Designing a minibinder against PurS

An exposed β-strand edge offers backbone hydrogen bonds, but water can satisfy these too, so a binder generally has to pair with the strand and also fit the surrounding side chains. That is the problem posed by PurS, a subunit of bacterial phosphoribosylformylglycinamidine synthase, where such an edge lies beside a largely nonpolar helix face.

Target sequence: MKYKITVFLKDNVFDPQGNSILKVLHNLGYNDITNLRVGKVFFLETNGNNKEIIDKISYDILSNPVIEKYTIEELNG

Starting binder: GKEIAIEFEFRYKDKDHSVSGYYYEGDEDSAIEAFEKLAEEISKILREDDDDDDDFFADFLASELLKIFYNLFLN

A model of the two together, with the target as the first chain:
Amino acid sequence: MKYKITVFLKDNVFDPQGNSILKVLHNLGYNDITNLRVGKVFFLETNGNNKEIIDKISYDILSNPVIEKYTIEELNG
Amino acid sequence: GKEIAIEFEFRYKDKDHSVSGYYYEGDEDSAIEAFEKLAEEISKILREDDDDDDDFFADFLASELLKIFYNLFLN
């Protein structure tokens, strides 16, 4: 089973990298762009269906749960 | 050196967009290539897939995005 884990800063946490990119886009005239966030992506493959273990790895190792949120997507692979 | 995947999410013209790039940790050339592709993808989204070969502003936009990506992630 293949999993895609995406980790972003929580919505109420300032994203300095996302803000820097957004400022450049606004300066170039694209003022309709909002909410630009930079995230990390992890791909994990397991033997069988181990979604509970993937959730634990995402919480304990792949993210800082104080400031980050994550999503887990099962891939058809 | 691990493979690094990075994703940008943003909202533009009432749509949510995401673009992803992949590069190898410690491999500057692979990172630059990924950032060039990311900059091109974002530029196409912002131009609504205009596909105008004479659009020098789209090339300028991609170049400016590449500069900021380099400074944020490689510098």

The first strand of this 75-residue minibinder pairs with the target backbone from Thr34 to Val41, while its second helix lies against the target helix from Gln17 to Leu28. All structures and binding effects here are computational estimates, which only experiments could confirm. Each mutant is made from, and compared with, the best design so far, called the working design.

1. Glu7Ile, in the binder's first strand, is predicted to strengthen binding. Glutamate forms a salt bridge with target Lys4 and touches target Phe8. Isoleucine gives up the salt bridge but lies against target Phe8, Gly39 and Val41, keeping the backbone hydrogen bond to Gly39. A nonpolar, β-branched side chain probably suits this patch of sheet, although contacts along the binder's second helix also shift. The substitution is kept.

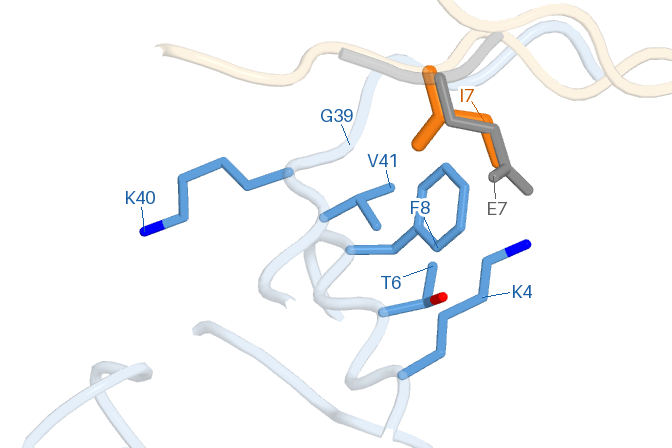
Glu7Ile near target Lys4, Phe8, Gly39 and Val41, with the old side chain gray, the new one orange and target residues blue. Throughout, dashed lines are the polar contacts of just the one model drawn; the text follows the consensus of the predictions, so the two can differ.

2. With Ala5Gly, predicted affinity rises. Alanine, in the first strand, both touches target Val41 and hydrogen bonds to its backbone. Glycine retains only the hydrogen bond, and binder Tyr22, from the second strand, now meets Val41. Removing the methyl group may give that ring room to approach. Gly5 joins the working design.

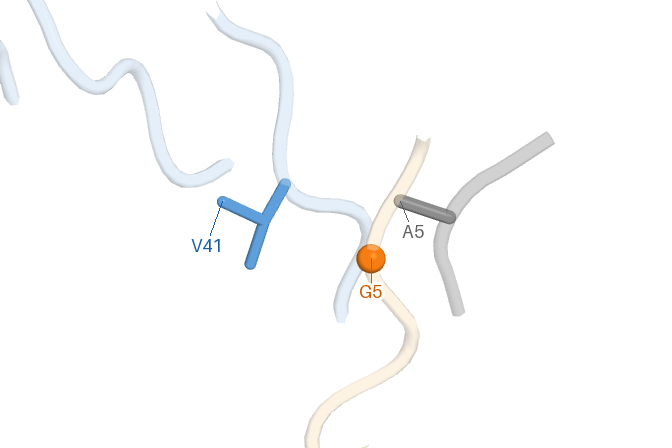
Ala5Gly beside target Val41.

3. The mutant combining Glu9Lys, Leu46Asp and Phe69Met is predicted to bind far more weakly. Lys9 preserves the strand contacts of glutamate. In the first helix, Leu46 rests against target Tyr30 and Ile33, whereas aspartate only grazes Tyr30. In the second, Phe69 reaches target Gln17, Ile21 and Val38, whereas methionine finds no lasting partner. Lost nonpolar packing is a likely cause, though the individual effects cannot be separated. The mutant is dropped.

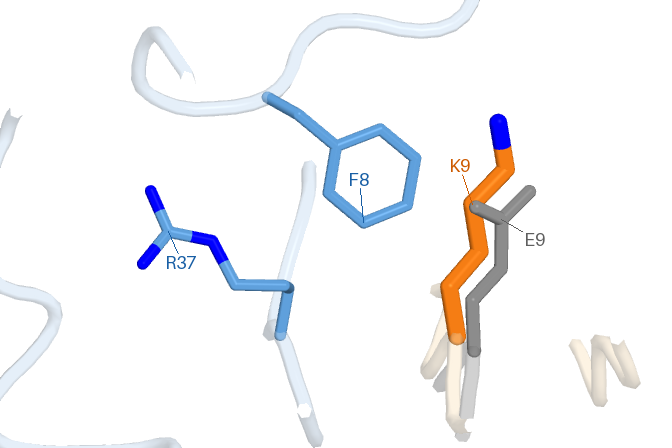
Glu9Lys with target Phe8 and Arg37.

4. Tyr12Ser is predicted to be tolerated, with little change in binding. At the end of the first strand, tyrosine covers target loop residues Tyr30, Asp32 and Ile33, while serine scarcely reaches the last two. Contacts are both gained and lost elsewhere, and gains such as binder Lys13 against target Asp32 may offset the missing ring. Tyr12 stays.

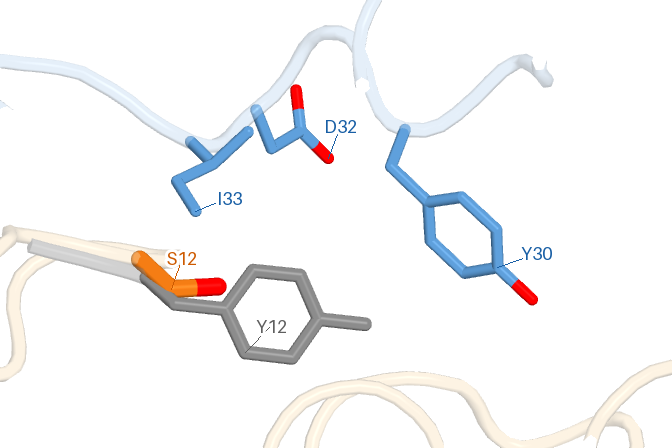
Tyr12Ser beside target Tyr30, Asp32 and Ile33.

5. Together, Phe8Tyr, Lys13Met and Ile68Asn are predicted to be severely damaging. In the working design, binder Phe8 sits against target Ile21 and Val38, loop residue Lys13 brushes target Asp32, and Ile68 meets target Gln17, Ser20 and Ile21. The mutant cannot be placed reliably on the target, so its contacts are unknown. Burying a new hydroxyl among nonpolar side chains could be costly, but that is conjecture. None is kept.

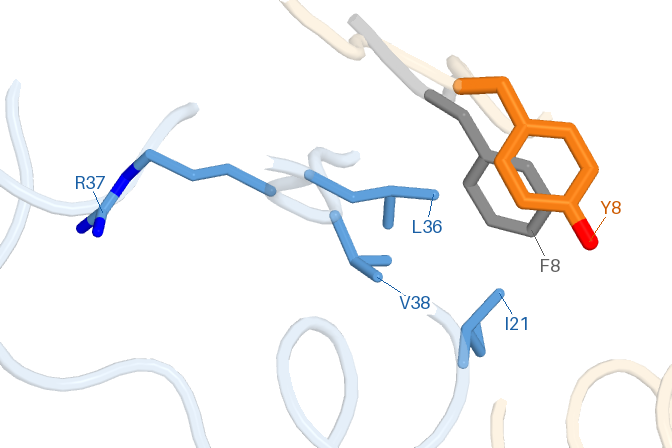
Phe8Tyr with target Ile21, Leu36, Arg37 and Val38.

6. Glu9Ile, Arg47Phe and Phe57Ser leave predicted affinity about level. Ile9 keeps the existing strand contacts and adds packing against target Arg37. Phe47, in the first helix, lies on target Tyr30, which arginine hardly reaches. In the second helix, Ser57 loses the hold of phenylalanine on target Leu28 and Tyr30. Gains and losses may cancel, and the working design is unchanged.

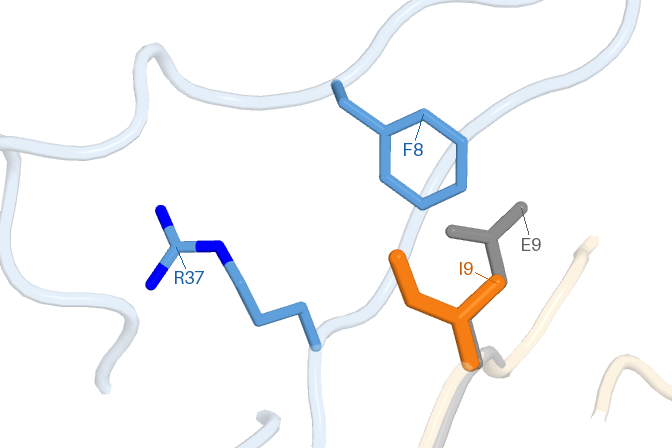
Glu9Ile with target Phe8 and Arg37.

7. Glu9Asp is predicted to be neutral. The shorter acid still touches target Phe8 and pairs with the backbone of target Arg37, while binder Tyr22 gains a hydrogen bond to target Lys4. Backbone pairing survives with lysine, isoleucine and aspartate alike, suggesting that position 9 works mainly through its main chain. Glu9 is retained.

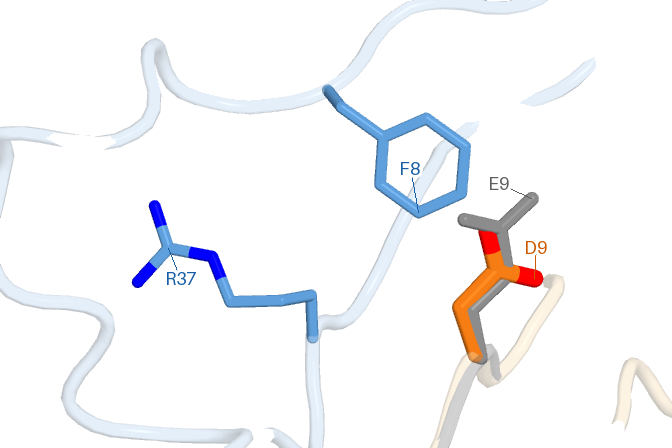
Glu9Asp with target Phe8 and Arg37.

8. The Tyr12Trp mutant is predicted to bind about as well as the working design. Tryptophan covers target Tyr30, Asp32 and Ile33 as tyrosine does, and adds a hydrogen bond to Asp32. Since neither shrinking nor enlarging this side chain matters much, it probably contributes little net binding energy. The substitution is not adopted.

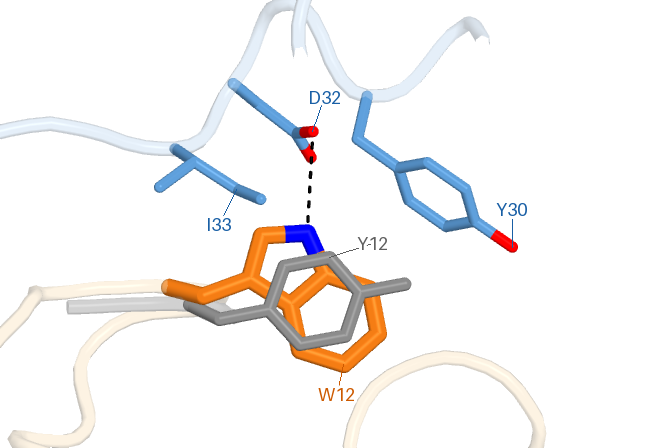
Tyr12Trp beside target Tyr30, Asp32 and Ile33.

9. Arg47Val makes little difference to predicted binding. Both the long, charged arginine and the short, nonpolar valine only skim target Tyr30, so there seems to be little interaction to lose at this point on the first helix. Arg47 remains.

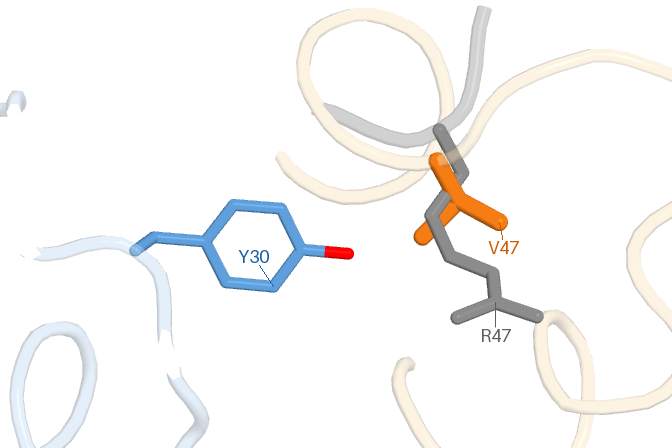
Arg47Val near target Tyr30.

10. Predicted affinity falls when Ile7Val, Ile42Val and Ile68Phe are combined. Val7 keeps the strand contacts of isoleucine, and position 42, in the first helix, remains marginal to target Leu25. Phe68 keeps target Ser20 but exchanges Gln17 and Ile21 for Val24. The rigid ring may fit the target helix less well, or the smaller valines may bury less surface; this mutant cannot distinguish the two. It is set aside.

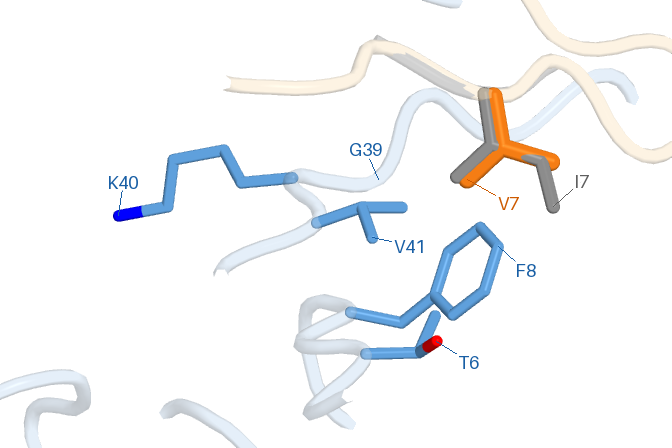
Ile7Val with target Phe8, Gly39, Val41 and their neighbours.

11. Arg11Glu is predicted to be tolerated, without benefit. This strand residue keeps its backbone hydrogen bond to target Thr34, and glutamate adds a hydrogen bond to target Asn35. Indifference to a charge reversal suggests that the backbone matters most here, and the new bond may merely replace one to water. Arg11 stays.

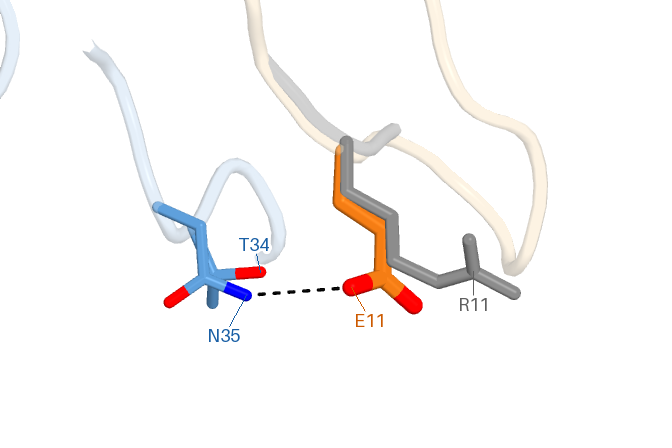
Arg11Glu beside target Thr34 and Asn35.

12. With Phe57Ile, predicted affinity is essentially unchanged. The aromatic ring lies against target Leu28 and Tyr30, whereas isoleucine makes only glancing contact with them. This packing, where the target helix gives way to a loop, therefore appears dispensable. The substitution is not carried forward.

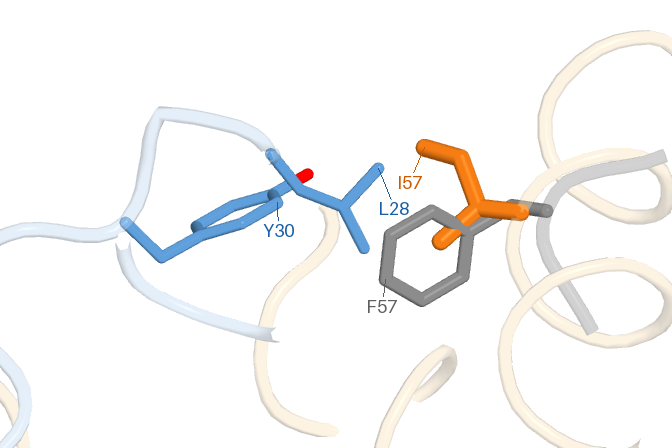
Phe57Ile near target Leu28 and Tyr30.

13. The mutant carrying Asp50Glu, Phe57Glu and Ile68Lys is a better predicted binder. Loop position 50 has no stable target contact in either form, and Glu57 gives up the packing on target Leu28 and Tyr30. Compared with isoleucine, Lys68 leaves target Gln17, keeps Ser20 and Ile21, reaches Val24 and forms a hydrogen bond to Ser20. Lysine plausibly suits this mixed surface because its methylene chain can pack while its amine donates a hydrogen bond. Other contacts shift too, with binder Ile6 meeting target Val38, Leu46 meeting target Leu25 and Tyr22 bonding to target Lys4. No single substitution can be credited, and all three enter the working design.

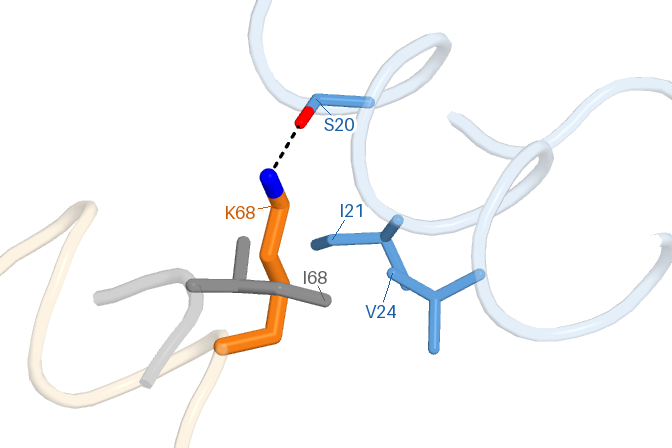
Ile68Lys with target Ser20, Ile21 and Val24, the old binder superimposed on the new pose.

14. Leu65Ala is predicted to weaken binding greatly. Leucine extends from the second helix to target Leu25, while alanine touches target Ser20 instead. Binder Ile6 also loses target Val38, Leu46 loses target Leu25, and Arg47 loses a hydrogen bond that the working design makes to target Tyr30. Such widespread changes from one truncation suggest that Leu65 helps seat the whole binder. Leucine is retained.

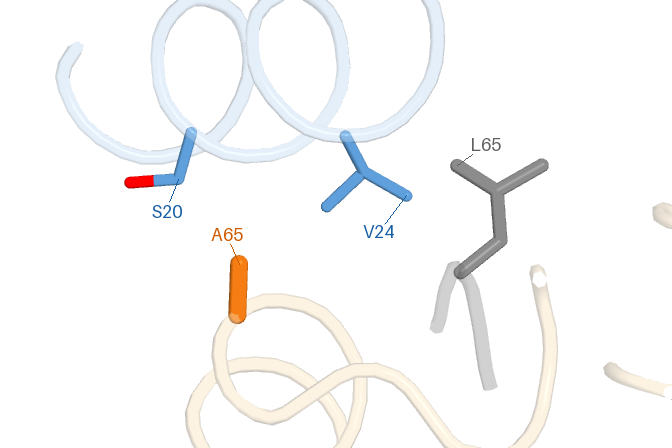
Leu65Ala with target Ser20 and Val24, the old binder superimposed on the new pose.

15. Leu46Ile is predicted to bind with much the same strength. Isoleucine maintains contact with target Tyr30 and Ile33 but loses Leu25, and binder Lys68 no longer packs against target Ser20. Taken with the earlier aspartate mutant, this suggests that nonpolar bulk matters more here than exact branching. Leu46 stays.

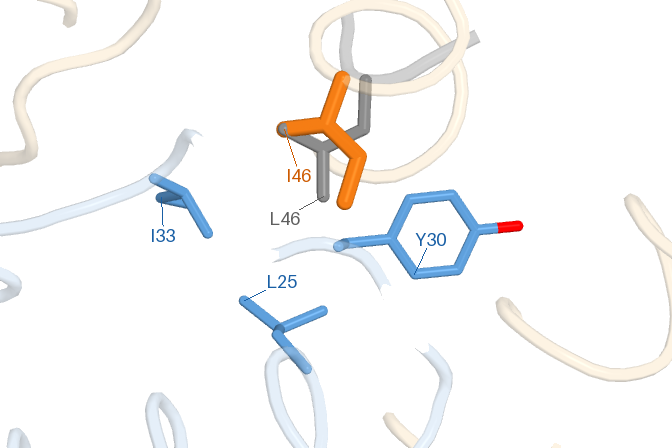
Leu46Ile among target Leu25, Tyr30 and Ile33.

16. Ile4Val, Tyr12Met and Asp49Glu give a much poorer predicted binder. Early in the first strand, Val4 settles against target Phe42, which isoleucine only brushes. Met12 keeps the contacts of tyrosine with target Asp32 and Ile33, and loop position 49 has no consistent partner before or after. Elsewhere, binder Tyr22 loses target Lys4 and Val41, and packing along the first helix rearranges. The contacts at the substituted positions do not explain so large a loss. The mutant is discarded.

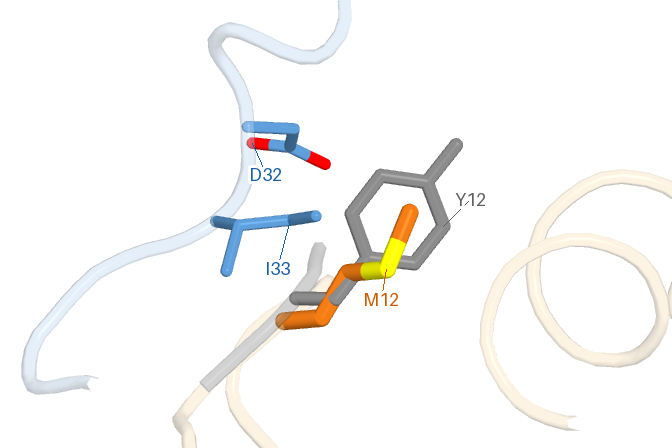
Tyr12Met beside target Asp32 and Ile33.

17. Ile4Val alone is predicted to be neutral. Valine, like isoleucine, lies at the fringe of target Val41 and Phe42. The preceding loss therefore probably involves Tyr12Met, Asp49Glu or an interaction among the substitutions. Ile4 is retained.

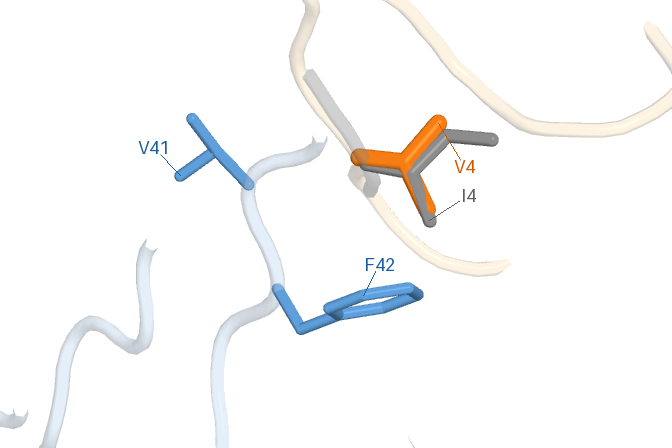
Ile4Val near target Val41 and Phe42.

The best design overall is mutant 13, which carries Ala5Gly, Glu7Ile, Asp50Glu, Phe57Glu and Ile68Lys. It is predicted to bind far more tightly than the starting design, and its interface is modelled with confidence.

Final binder: GKEIGIIFEFRYKDKDHSVSGYYYEGDEDSAIEAFEKLAEEISKILREDEDDDDDFEADFLASELLKKFYNLFLN

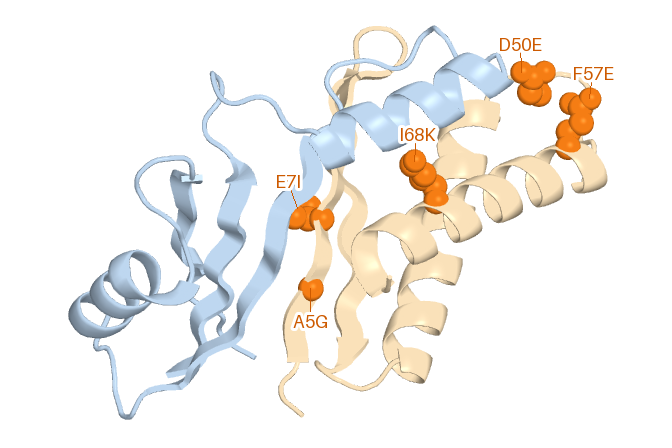
The final complex, with the target pale blue, the binder pale orange and side chains that differ from the start as orange spheres.

The predictions favor a binder strand whose positions 5, 7, 9 and 11 pair with the backbone of target Val41, Gly39, Arg37 and Thr34. Glycine is preferred to alanine at position 5, apparently leaving room for binder Tyr22, and nonpolar isoleucine is preferred to a salt-bridging glutamate at position 7. Binder positions 9, 11, 47 and 57 accept varied side chains, and extra hydrogen bonds from positions 11 and 12 bring no clear predicted gain.

Beside the strand, the predictions favor substantial nonpolar side chains: binder Leu65 against target Leu25, leucine or isoleucine at position 46 against target Tyr30 and Ile33, and binder Phe8 and Phe69 around target Ile21. Lysine at position 68, able both to pack and to hydrogen bond near target Ser20, belongs to the best combination. The clearest thing to avoid is cutting Leu65 down to alanine. Added polarity at binder positions 8 and 46, methionine at 69, and asparagine or phenylalanine at 68 also look unfavorable, although that evidence comes only from combined substitutions.